# Fitting an antibody to the aromatic face of beta-toxin Am IT

The surface covered by this antibody Fv was a patch of aromatic and aliphatic side chains with a little positive charge, spread over the loops and strands of beta-toxin Am IT, a scorpion toxin. No measured affinities lie behind what follows: every structure and outcome was computed.

The target sequence: EHGYLLDKYTGCKVWCVINNESCNGECNKRRGGYYGYCYFWKLACYCQGARKSELWNYKTNKCKS

The starting design: VH: QVQLVQSGAEVKKPGSSVKVSCKASGGISRRSFISWVRQAPGQGLEWMGWILLGGGTTNYAQKFQGRVIITADESSNTAYMELNSLKSEDTAVYYCAKIQYLYDDDPDGDNVFFLDIWGQGTMVTVSS VL: DIVLTQTPLSLPVSLGDQASISCRSSQSSQDPNINGHIHWYLQKPGQSPKLLIYKTSERASGVPDRFSGSGSGTDFTLKISRVEAEDLGVYFCSQVAYLLRFTFGAGTKLELK

A model of the two together, with the target as the first chain:
């Protein structure tokens, strides 16, 4: 699956501004994740290959903002 | 409510530098961006750059790259803009403004960004 | 780089007139390097600019409903249905590109005839 990384503590997307390397590191820590980057227009880390449970889901969103 | 209060007016000689402060109060955080915009007398608005208060990430307009340094002191919620090698054409009012962003939860949508709160402005006059 | 072309640069009006200000972007709002919206700021004489319209058509807090924004693609419009004295000043459109690079139009001065 591809999508924005879930911050399991907050229920929000993993936040970033421009740090692609940091997002890639977070992506690789997740089960199945192999390539990540910061998507600027969402201020969020995007991750390729991660399991659905590692990804933020707008329909089950628990982020309090 | 957010408020931005800037330091007072400055008179500078060509070749010198100026450092303007912008203190934020109210609903400001590590995830807040402060932008700097200037306006020469009788002219329009010119974006200079921004800083993220948490961690100090910056981005500068091409025109000012190499002459502008934007910094922040997170403990005091204060941003600073330093402009070096001043020339008479740098005479302007310098504004700080908070970049507001609104999240779009739609998977295909993007956040929306704009300048929601502006400081009162700091007049910098560069004259011989 | 985005270029925002505002027309007219000067707009003389009588109080109670309808006013219309155009902002044309050199790049489509559907371009992935563009945030996709135009924002409007009003700078009254002697004051800082203040947000008037964001996200093309949304009024900022405290902005009366006589102000409306519209547009898409490259063509955007700000309308004032009945100009009041407090509306006089310079109106700037703005667009945001990748990495939060802000661009402003040259401004439209709304002034009394």
């Amino acid at each position: 699956e591809h999508g924005y990384l879930l911050d399991k503590y907050t229920g929000c997307k993993v936040w970033c501004v421009i740090n692609n390397e940091s997002c890639n590191g977070e992506c690789n820590k997740r089960r199945g994740g192999y390539y990540g980057y910061c998507y600027f227009w969402k201020l969020a880390c995007y991750c390729q290959g991660a399991r659905k449970s590692e990804l933020w889901n707008y329909k089950t969103n628990k982020c309090k903002s | 409510q957010v408020q931005l209060v800037q330091s007072g007016a400055e008179v500078k000689k060509p070749g010198s530098s100026v450092k303007v402060s912008c203190k934020a109060s109210g609903g400001i955080s590590r995830r807040s961006f402060i932008s700097w915009v200037r306006q020469a007398p009788g002219q329009g608005l010119e974006w200079m750059g921004w800083i993220l208060l948490g961690g100090g990430t910056t981005n500068y307009a091409q025109k000012f790259q190499g002459r502008v340094i934007i910094t922040a002191d997170e403990s005091s919620n204060t941003a600073y803009m330093e402009l070096n090698s001043l020339k008479s054409e740098d005479t302007a009012v310098y504004y700080c403004a908070k970049i507001q962003y609104l999240y779009d939860d739609d998977p295909d949508g993007d956040n929306v960004f704009f300048l929601d709160i502006w400081g009162q402005g700091t007049m910098v006059t560069v004259s011989s | 780089d985005i270029v925002l072309t505002q027309t007219p640069l000067s707009l003389p009006v009588s109080l109670g007139d309808q006013a219309s200000i155009s902002c044309r972007s050199s790049q489509s709002s559907q371009d992935p390097n563009i945030n996709g919206h135009i924002h409007w700021y009003l700078q009254k004489p002697g004051q800082s600019p203040k947000l008037l319209i964001y996200k093309t058509s949304e009024r900022a807090s405290g902005v009366p409903d006589r102000f409306s924004g519209s547009g898409s693609g490259t063509d955007f419009t700000l309308k004032i249905s009945r100009v009041e004295a407090e509306d006089l000043g310079v109106y700037f459109c703005s667009q945001v590109a990748y990495l939060l690079r802000f661009t402003f139009g040259a401004g439209t001065k709304l002034e009394l005839k």

Numbering runs sequentially along each chain, with no antibody scheme. Binder residues are marked VH or VL, and all others belong to the toxin.

At the outset, CDR-H3 lay along toxin Trp41, Lys42 and Leu43, while the other heavy-chain loops covered Trp15, Val17 and Ile18. The light chain met Phe40 and Trp41. Each candidate was made from the best design so far, the parent, and compared with it.

## 1. VL Tyr98Met

The VL Tyr98Met form of the binder was predicted to grip the toxin about as tightly as the parent. In CDR-L3, the tyrosine had rested against Phe40 and Trp41, and methionine reached both. A flexible nonpolar chain apparently served as well as a ring. The parent stayed.

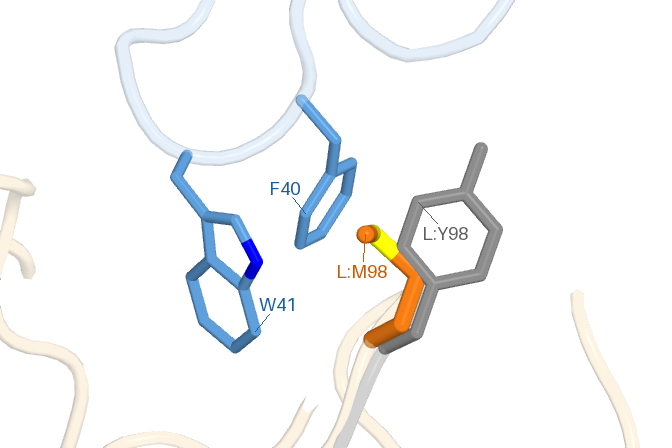
VL Tyr98Met beside toxin Phe40 and Trp41, with the old side chain gray, the new one orange and the toxin's residues blue. In every panel, a dashed line is a polar contact in that particular model; the description keeps to bonds found in a majority of the models.

## 2. VH Gly109Thr and VL Asn35Phe

Taken as a pair, VH Gly109Thr and VL Asn35Phe appeared in the model to disfavor binding. Threonine kept the glycine's backbone hydrogen bond to Lys42, and phenylalanine lay against Trp41 as asparagine had. Nearby, VH Asn111 lost its hydrogen bond to the Lys42 backbone. The extra bulk may have disturbed the loops, but neither swap could be blamed alone, and both were dropped.

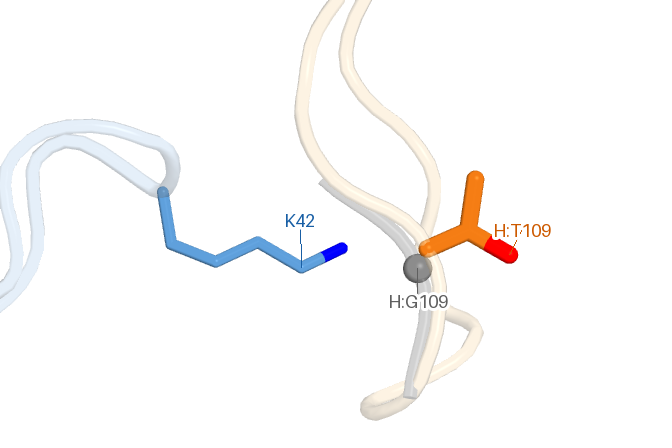
VH Gly109Thr near toxin Lys42.

## 3. VL Leu100Phe

The VL Leu100Phe candidate looked like a better binder than the parent in the prediction. Both side chains touched Phe40 from CDR-L3, but a broad, flat ring probably fitted that aromatic neighbor better. Elsewhere, VH Phe33 gained contact with Trp15, while VH Tyr103 lost its hydrogen bond to it. This became the parent.

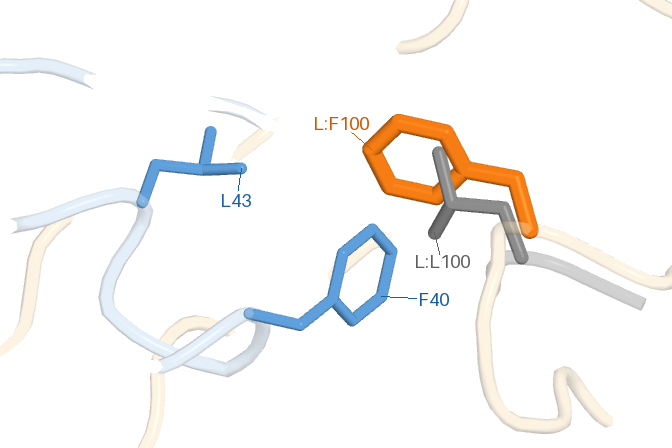
VL Leu100Phe with toxin Phe40 and Leu43.

## 4. VH Arg31Trp

Against the parent, VH Arg31Trp lost on predicted affinity. Tryptophan leaned on Trp15 from CDR-H1, just as arginine had. VH Phe113 picked up Phe40, and VH Asn111 lost its bond to the Lys42 backbone. Perhaps the flexible, charged arginine suited Trp15 better than a rigid ring did, though the contacts left this open. Arginine stayed.

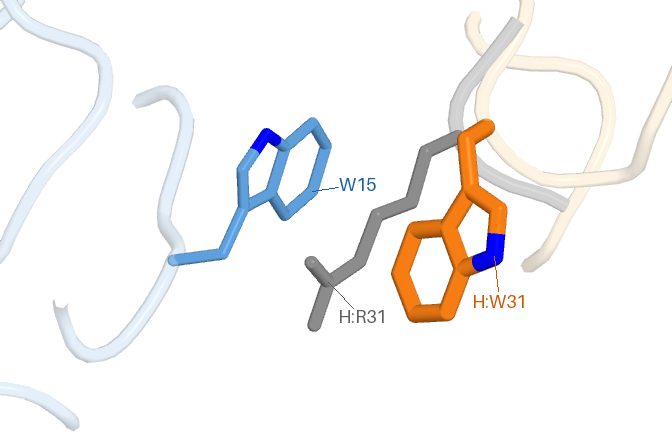
VH Arg31Trp beside toxin Trp15.

## 5. VL Pro32Glu/Phe100Leu

With VL Pro32Glu/Phe100Leu in place, the binder was expected to bind worse. Glutamate preserved the proline's backbone hydrogen bond from CDR-L1 to Trp41, and leucine still met Phe40. Since the second swap undid the gain of candidate 3, the missing ring was the likelier cause. The pair was set aside.

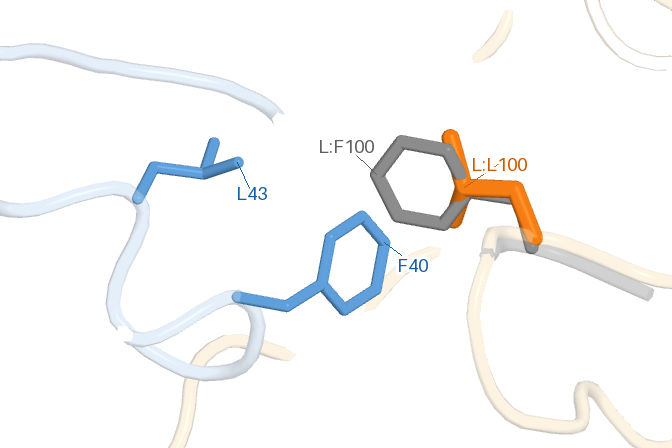
VL Phe100Leu with toxin Phe40 and Leu43.

## 6. VH Phe33Leu/Tyr101Thr/Tyr103Trp and VL Tyr98Val

Given VH Phe33Leu/Tyr101Thr/Tyr103Trp and VL Tyr98Val, computed binding stayed about level. VH Leu33 gave up Trp15 and only grazed Val17, and VH Thr101 nearly let go of Leu43. However, VH Trp103 settled against Leu43, where the tyrosine had merely brushed Trp15 and Lys42. VL Val98 kept Phe40 and Trp41.

Meanwhile, VH Trp50 reached Ile18, VH Leu52 reached Val17 and VH Phe113 reached Phe40. Losses and gains may have cancelled, and the parent was retained.

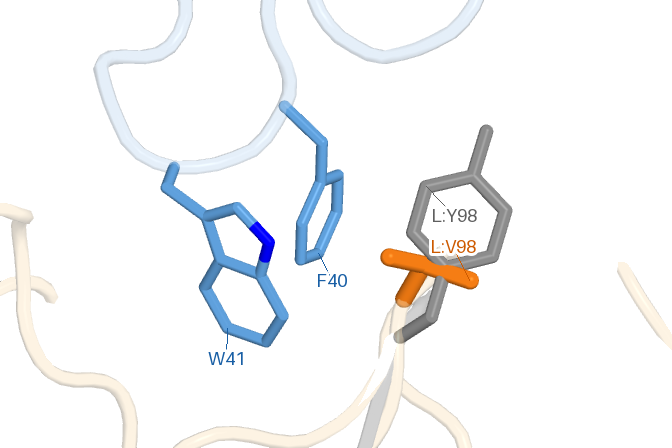
VL Tyr98Val beside toxin Phe40 and Trp41.

## 7. VL Tyr98Phe

The VL Tyr98Phe form was modelled as holding the toxin about as tightly as the parent. The ring still lay against Phe40 and Trp41, so the hydroxyl seemed dispensable, as methionine had already suggested. Tyrosine remained.

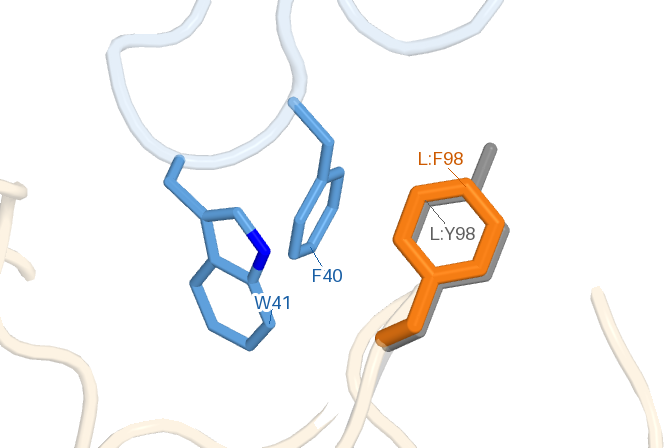
VL Tyr98Phe beside toxin Phe40 and Trp41.

## 8. VH Asn111Met and VL Leu99Val

Together, VH Asn111Met and VL Leu99Val were predicted to favor binding. Methionine kept the main-chain hydrogen bond with Trp41 and the contact with Lys42. It gave up the asparagine's packing against Trp41 and its bond to the Lys42 backbone, but reached Leu43. VL Leu99, by now against Ile18, passed that contact to valine. VH Phe113 gained Phe40, and VH Asp104 lost its backbone bond to Lys42.

A longer nonpolar side chain plausibly suited Leu43, although the credit could not be divided. Both swaps were carried forward.

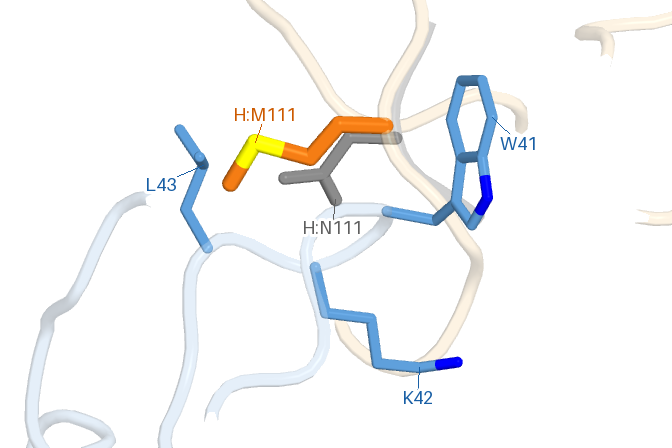
VH Asn111Met among toxin Trp41, Lys42 and Leu43.

## 9. VH Phe33Gly/Thr57Ile/Tyr103Glu/Gly109Asn

The VH Phe33Gly/Thr57Ile/Tyr103Glu/Gly109Asn candidate looked, by computation, like a better binder than the parent. VH Glu103 formed a salt bridge with Lys13, which the tyrosine had only skimmed. VH Asn109 turned a glancing contact with Lys42 into a backbone hydrogen bond, and VH Pro107 gained such a bond too. In CDR-H2, VH Ile57 offered Ile18 a greasier partner than threonine, while VH Gly33 surrendered the contacts with Trp15 and Val17.

Charge pairing was an attractive explanation, but no swap was isolated. The whole set entered the parent.

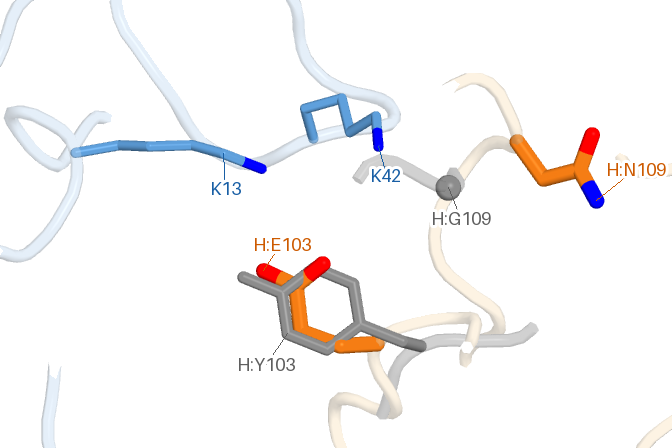
VH Tyr103Glu and VH Gly109Asn with toxin Lys13 and Lys42.

## 10. VL Ile34Val

Against the parent, VL Ile34Val roughly tied on predicted affinity. Both residues sat at the fringe of Trp41, so trimming this CDR-L1 side chain probably removed little that mattered. Isoleucine was kept.

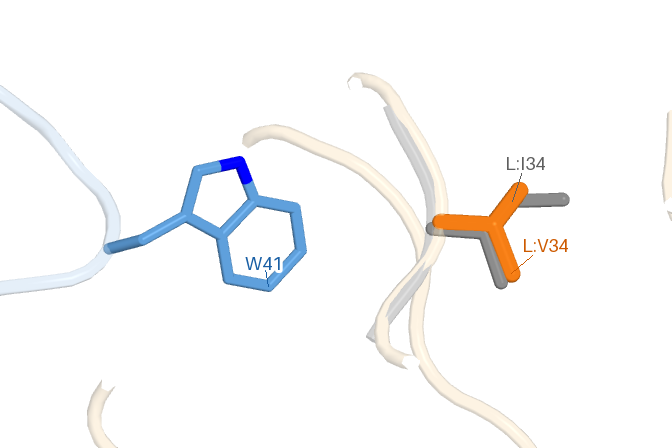
VL Ile34Val near toxin Trp41.

## 11. VH Gln100Leu

With VH Gln100Leu in place, the binder was expected to bind much the same. Neither residue made lasting contact from this CDR-H3 position, so the added hydrophobicity apparently found no partner on the toxin. The parent stood.

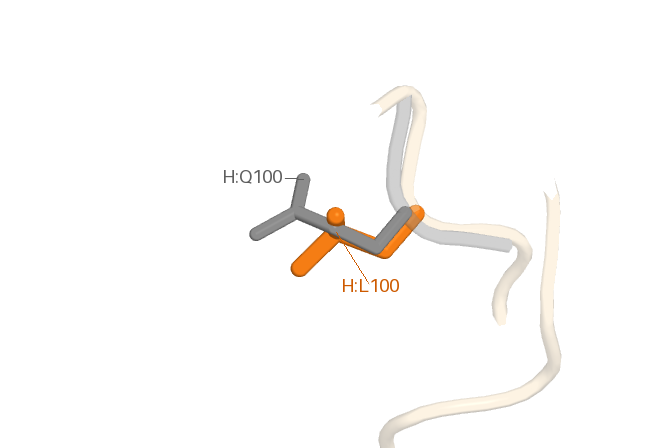
VH Gln100Leu, with no toxin residue close enough to be drawn.

## 12. VL Tyr98Trp/Val99Leu

Predicted binding dropped with VL Tyr98Trp/Val99Leu. The partners were unchanged, Phe40 for the first position and Ile18 for the second, so the contacts offered no explanation. Both swaps added bulk and may have crowded CDR-L3, and the leucine also reversed part of candidate 8. Neither was kept.

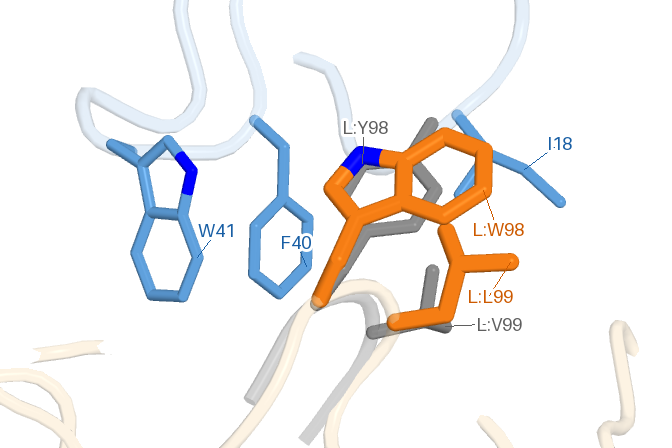
VL Tyr98Trp/Val99Leu with toxin Ile18, Phe40 and Trp41.

## 13. VH Glu103Asp

The VH Glu103Asp form had about the same predicted grip as the parent. The shorter acid kept the salt bridge to Lys13 and added another to Lys42, while a backbone bond to Lys42 passed from VH Pro107 to VH Asp106. Either acid seemed to serve, and glutamate stayed.

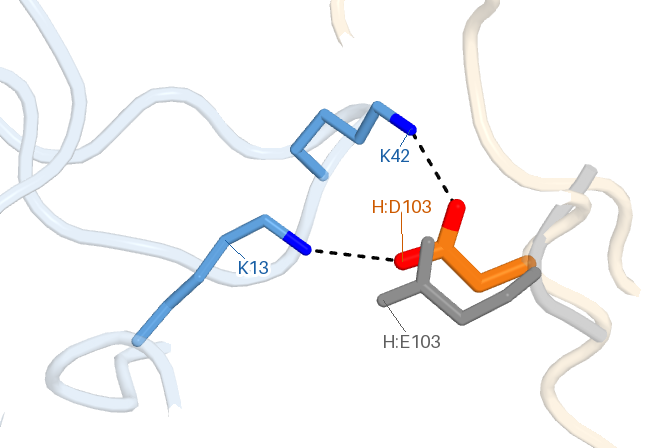
VH Glu103Asp with toxin Lys13 and Lys42.

## 14. VH Gln100Leu and VL Pro32Glu

In combination, VH Gln100Leu and VL Pro32Glu appeared neutral for modelled binding. The leucine again stood clear of the toxin. This time the glutamate lost the proline's backbone bond to Trp41, and VH Asn109 lost its bond to Lys42. Those bonds thus seemed expendable, and the tie pointed further toward VL Phe100Leu as the cause in candidate 5. The parent was unchanged.

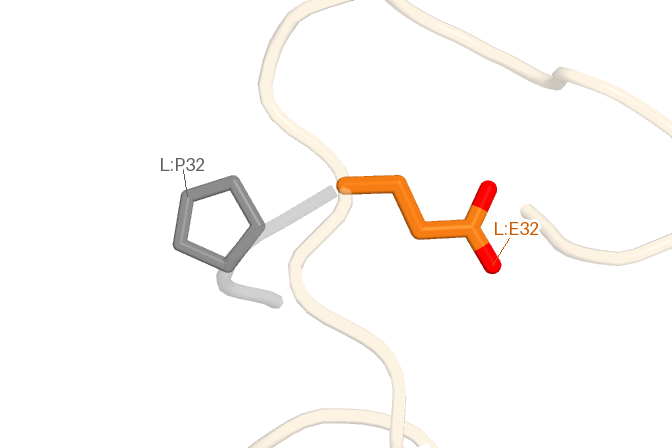
VL Pro32Glu, with the old binder laid onto the new pose and no toxin residue close enough to be drawn.

## 15. VH Asp110Arg/Met111Asn and VL Asn33Gly/Ile34Thr

The candidate with VH Asp110Arg/Met111Asn and VL Asn33Gly/Ile34Thr looked like a worse binder than the parent in the prediction. VH Arg110 kept Trp41 but lost the aspartate's hydrogen bond and packing with Tyr39. VH Asn111 held Trp41 and Lys42 but fell short of Leu43. Both VL positions remained marginal to Trp41.

Backbone bonds to Lys42 appeared at VH Asp104 and VH Asp106 and vanished at VH Pro107. VL Tyr98 regained Trp41, while VL Pro32 lost its bond there. The lost Tyr39 and Leu43 contacts were plausible culprits, as was positive charge near a lysine, but these could not be separated. None of the swaps was kept.

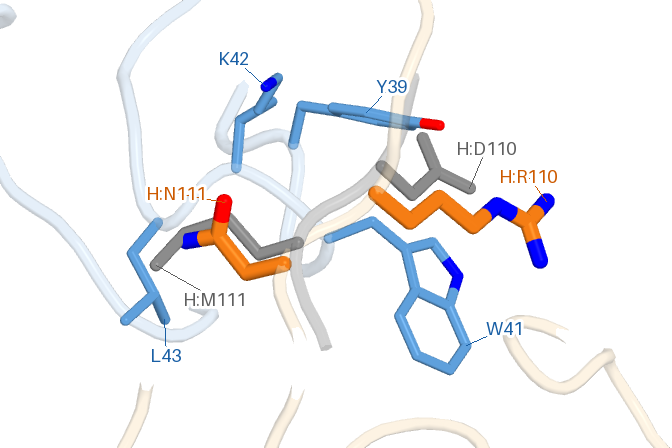
VH Met111Asn and VH Asp110Arg with toxin Tyr39, Trp41, Lys42 and Leu43.

## What the toxin wanted

Candidate 9 was the best overall, predicted to bind far better than the start, with a confidently modelled interface. It carried VH Phe33Gly/Thr57Ile/Tyr103Glu/Gly109Asn/Asn111Met and VL Leu99Val/Leu100Phe.

The final design: VH: QVQLVQSGAEVKKPGSSVKVSCKASGGISRRSGISWVRQAPGQGLEWMGWILLGGGITNYAQKFQGRVIITADESSNTAYMELNSLKSEDTAVYYCAKIQYLEDDDPDNDMVFFLDIWGQGTMVTVSS VL: DIVLTQTPLSLPVSLGDQASISCRSSQSSQDPNINGHIHWYLQKPGQSPKLLIYKTSERASGVPDRFSGSGSGTDFTLKISRVEAEDLGVYFCSQVAYVFRFTFGAGTKLELK

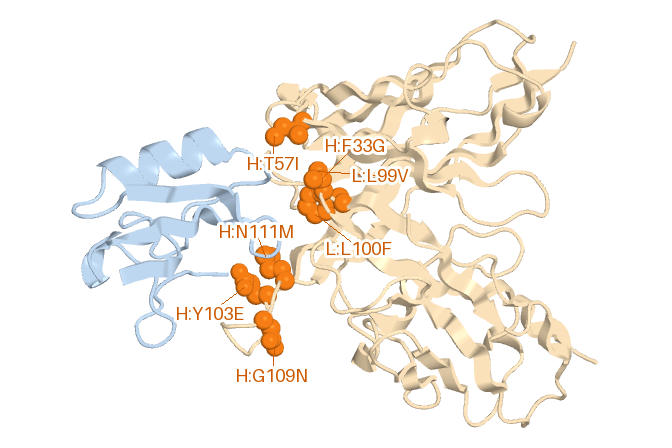
The whole final complex, with the toxin pale blue, the binder pale orange and side chains that differ from the start as orange spheres.

The predictions favored nonpolar cover for toxin Phe40, Trp41 and Leu43. The clearest preference was phenylalanine over leucine at VL 100, against Phe40. VH Met111 spanned Trp41 to Leu43, supported by VH Phe113 and VH Tyr101, while VL 98 accepted tyrosine, phenylalanine or methionine. Aliphatic VH Ile57 and VL Val99 met Ile18. The favored polar partners were an acid at VH 103 for Lys13 and VH Asp110 for Tyr39, though the support for these and the aliphatic choices came from combined swaps.

The predictions argued against tryptophan at VH 31 and, less directly, against jointly enlarging VL 98 and 99, pairing VH Thr109 with VL Phe35, or placing arginine at VH 110. Swaps at the margins, at VL 34 and VH 100, brought no predicted gain.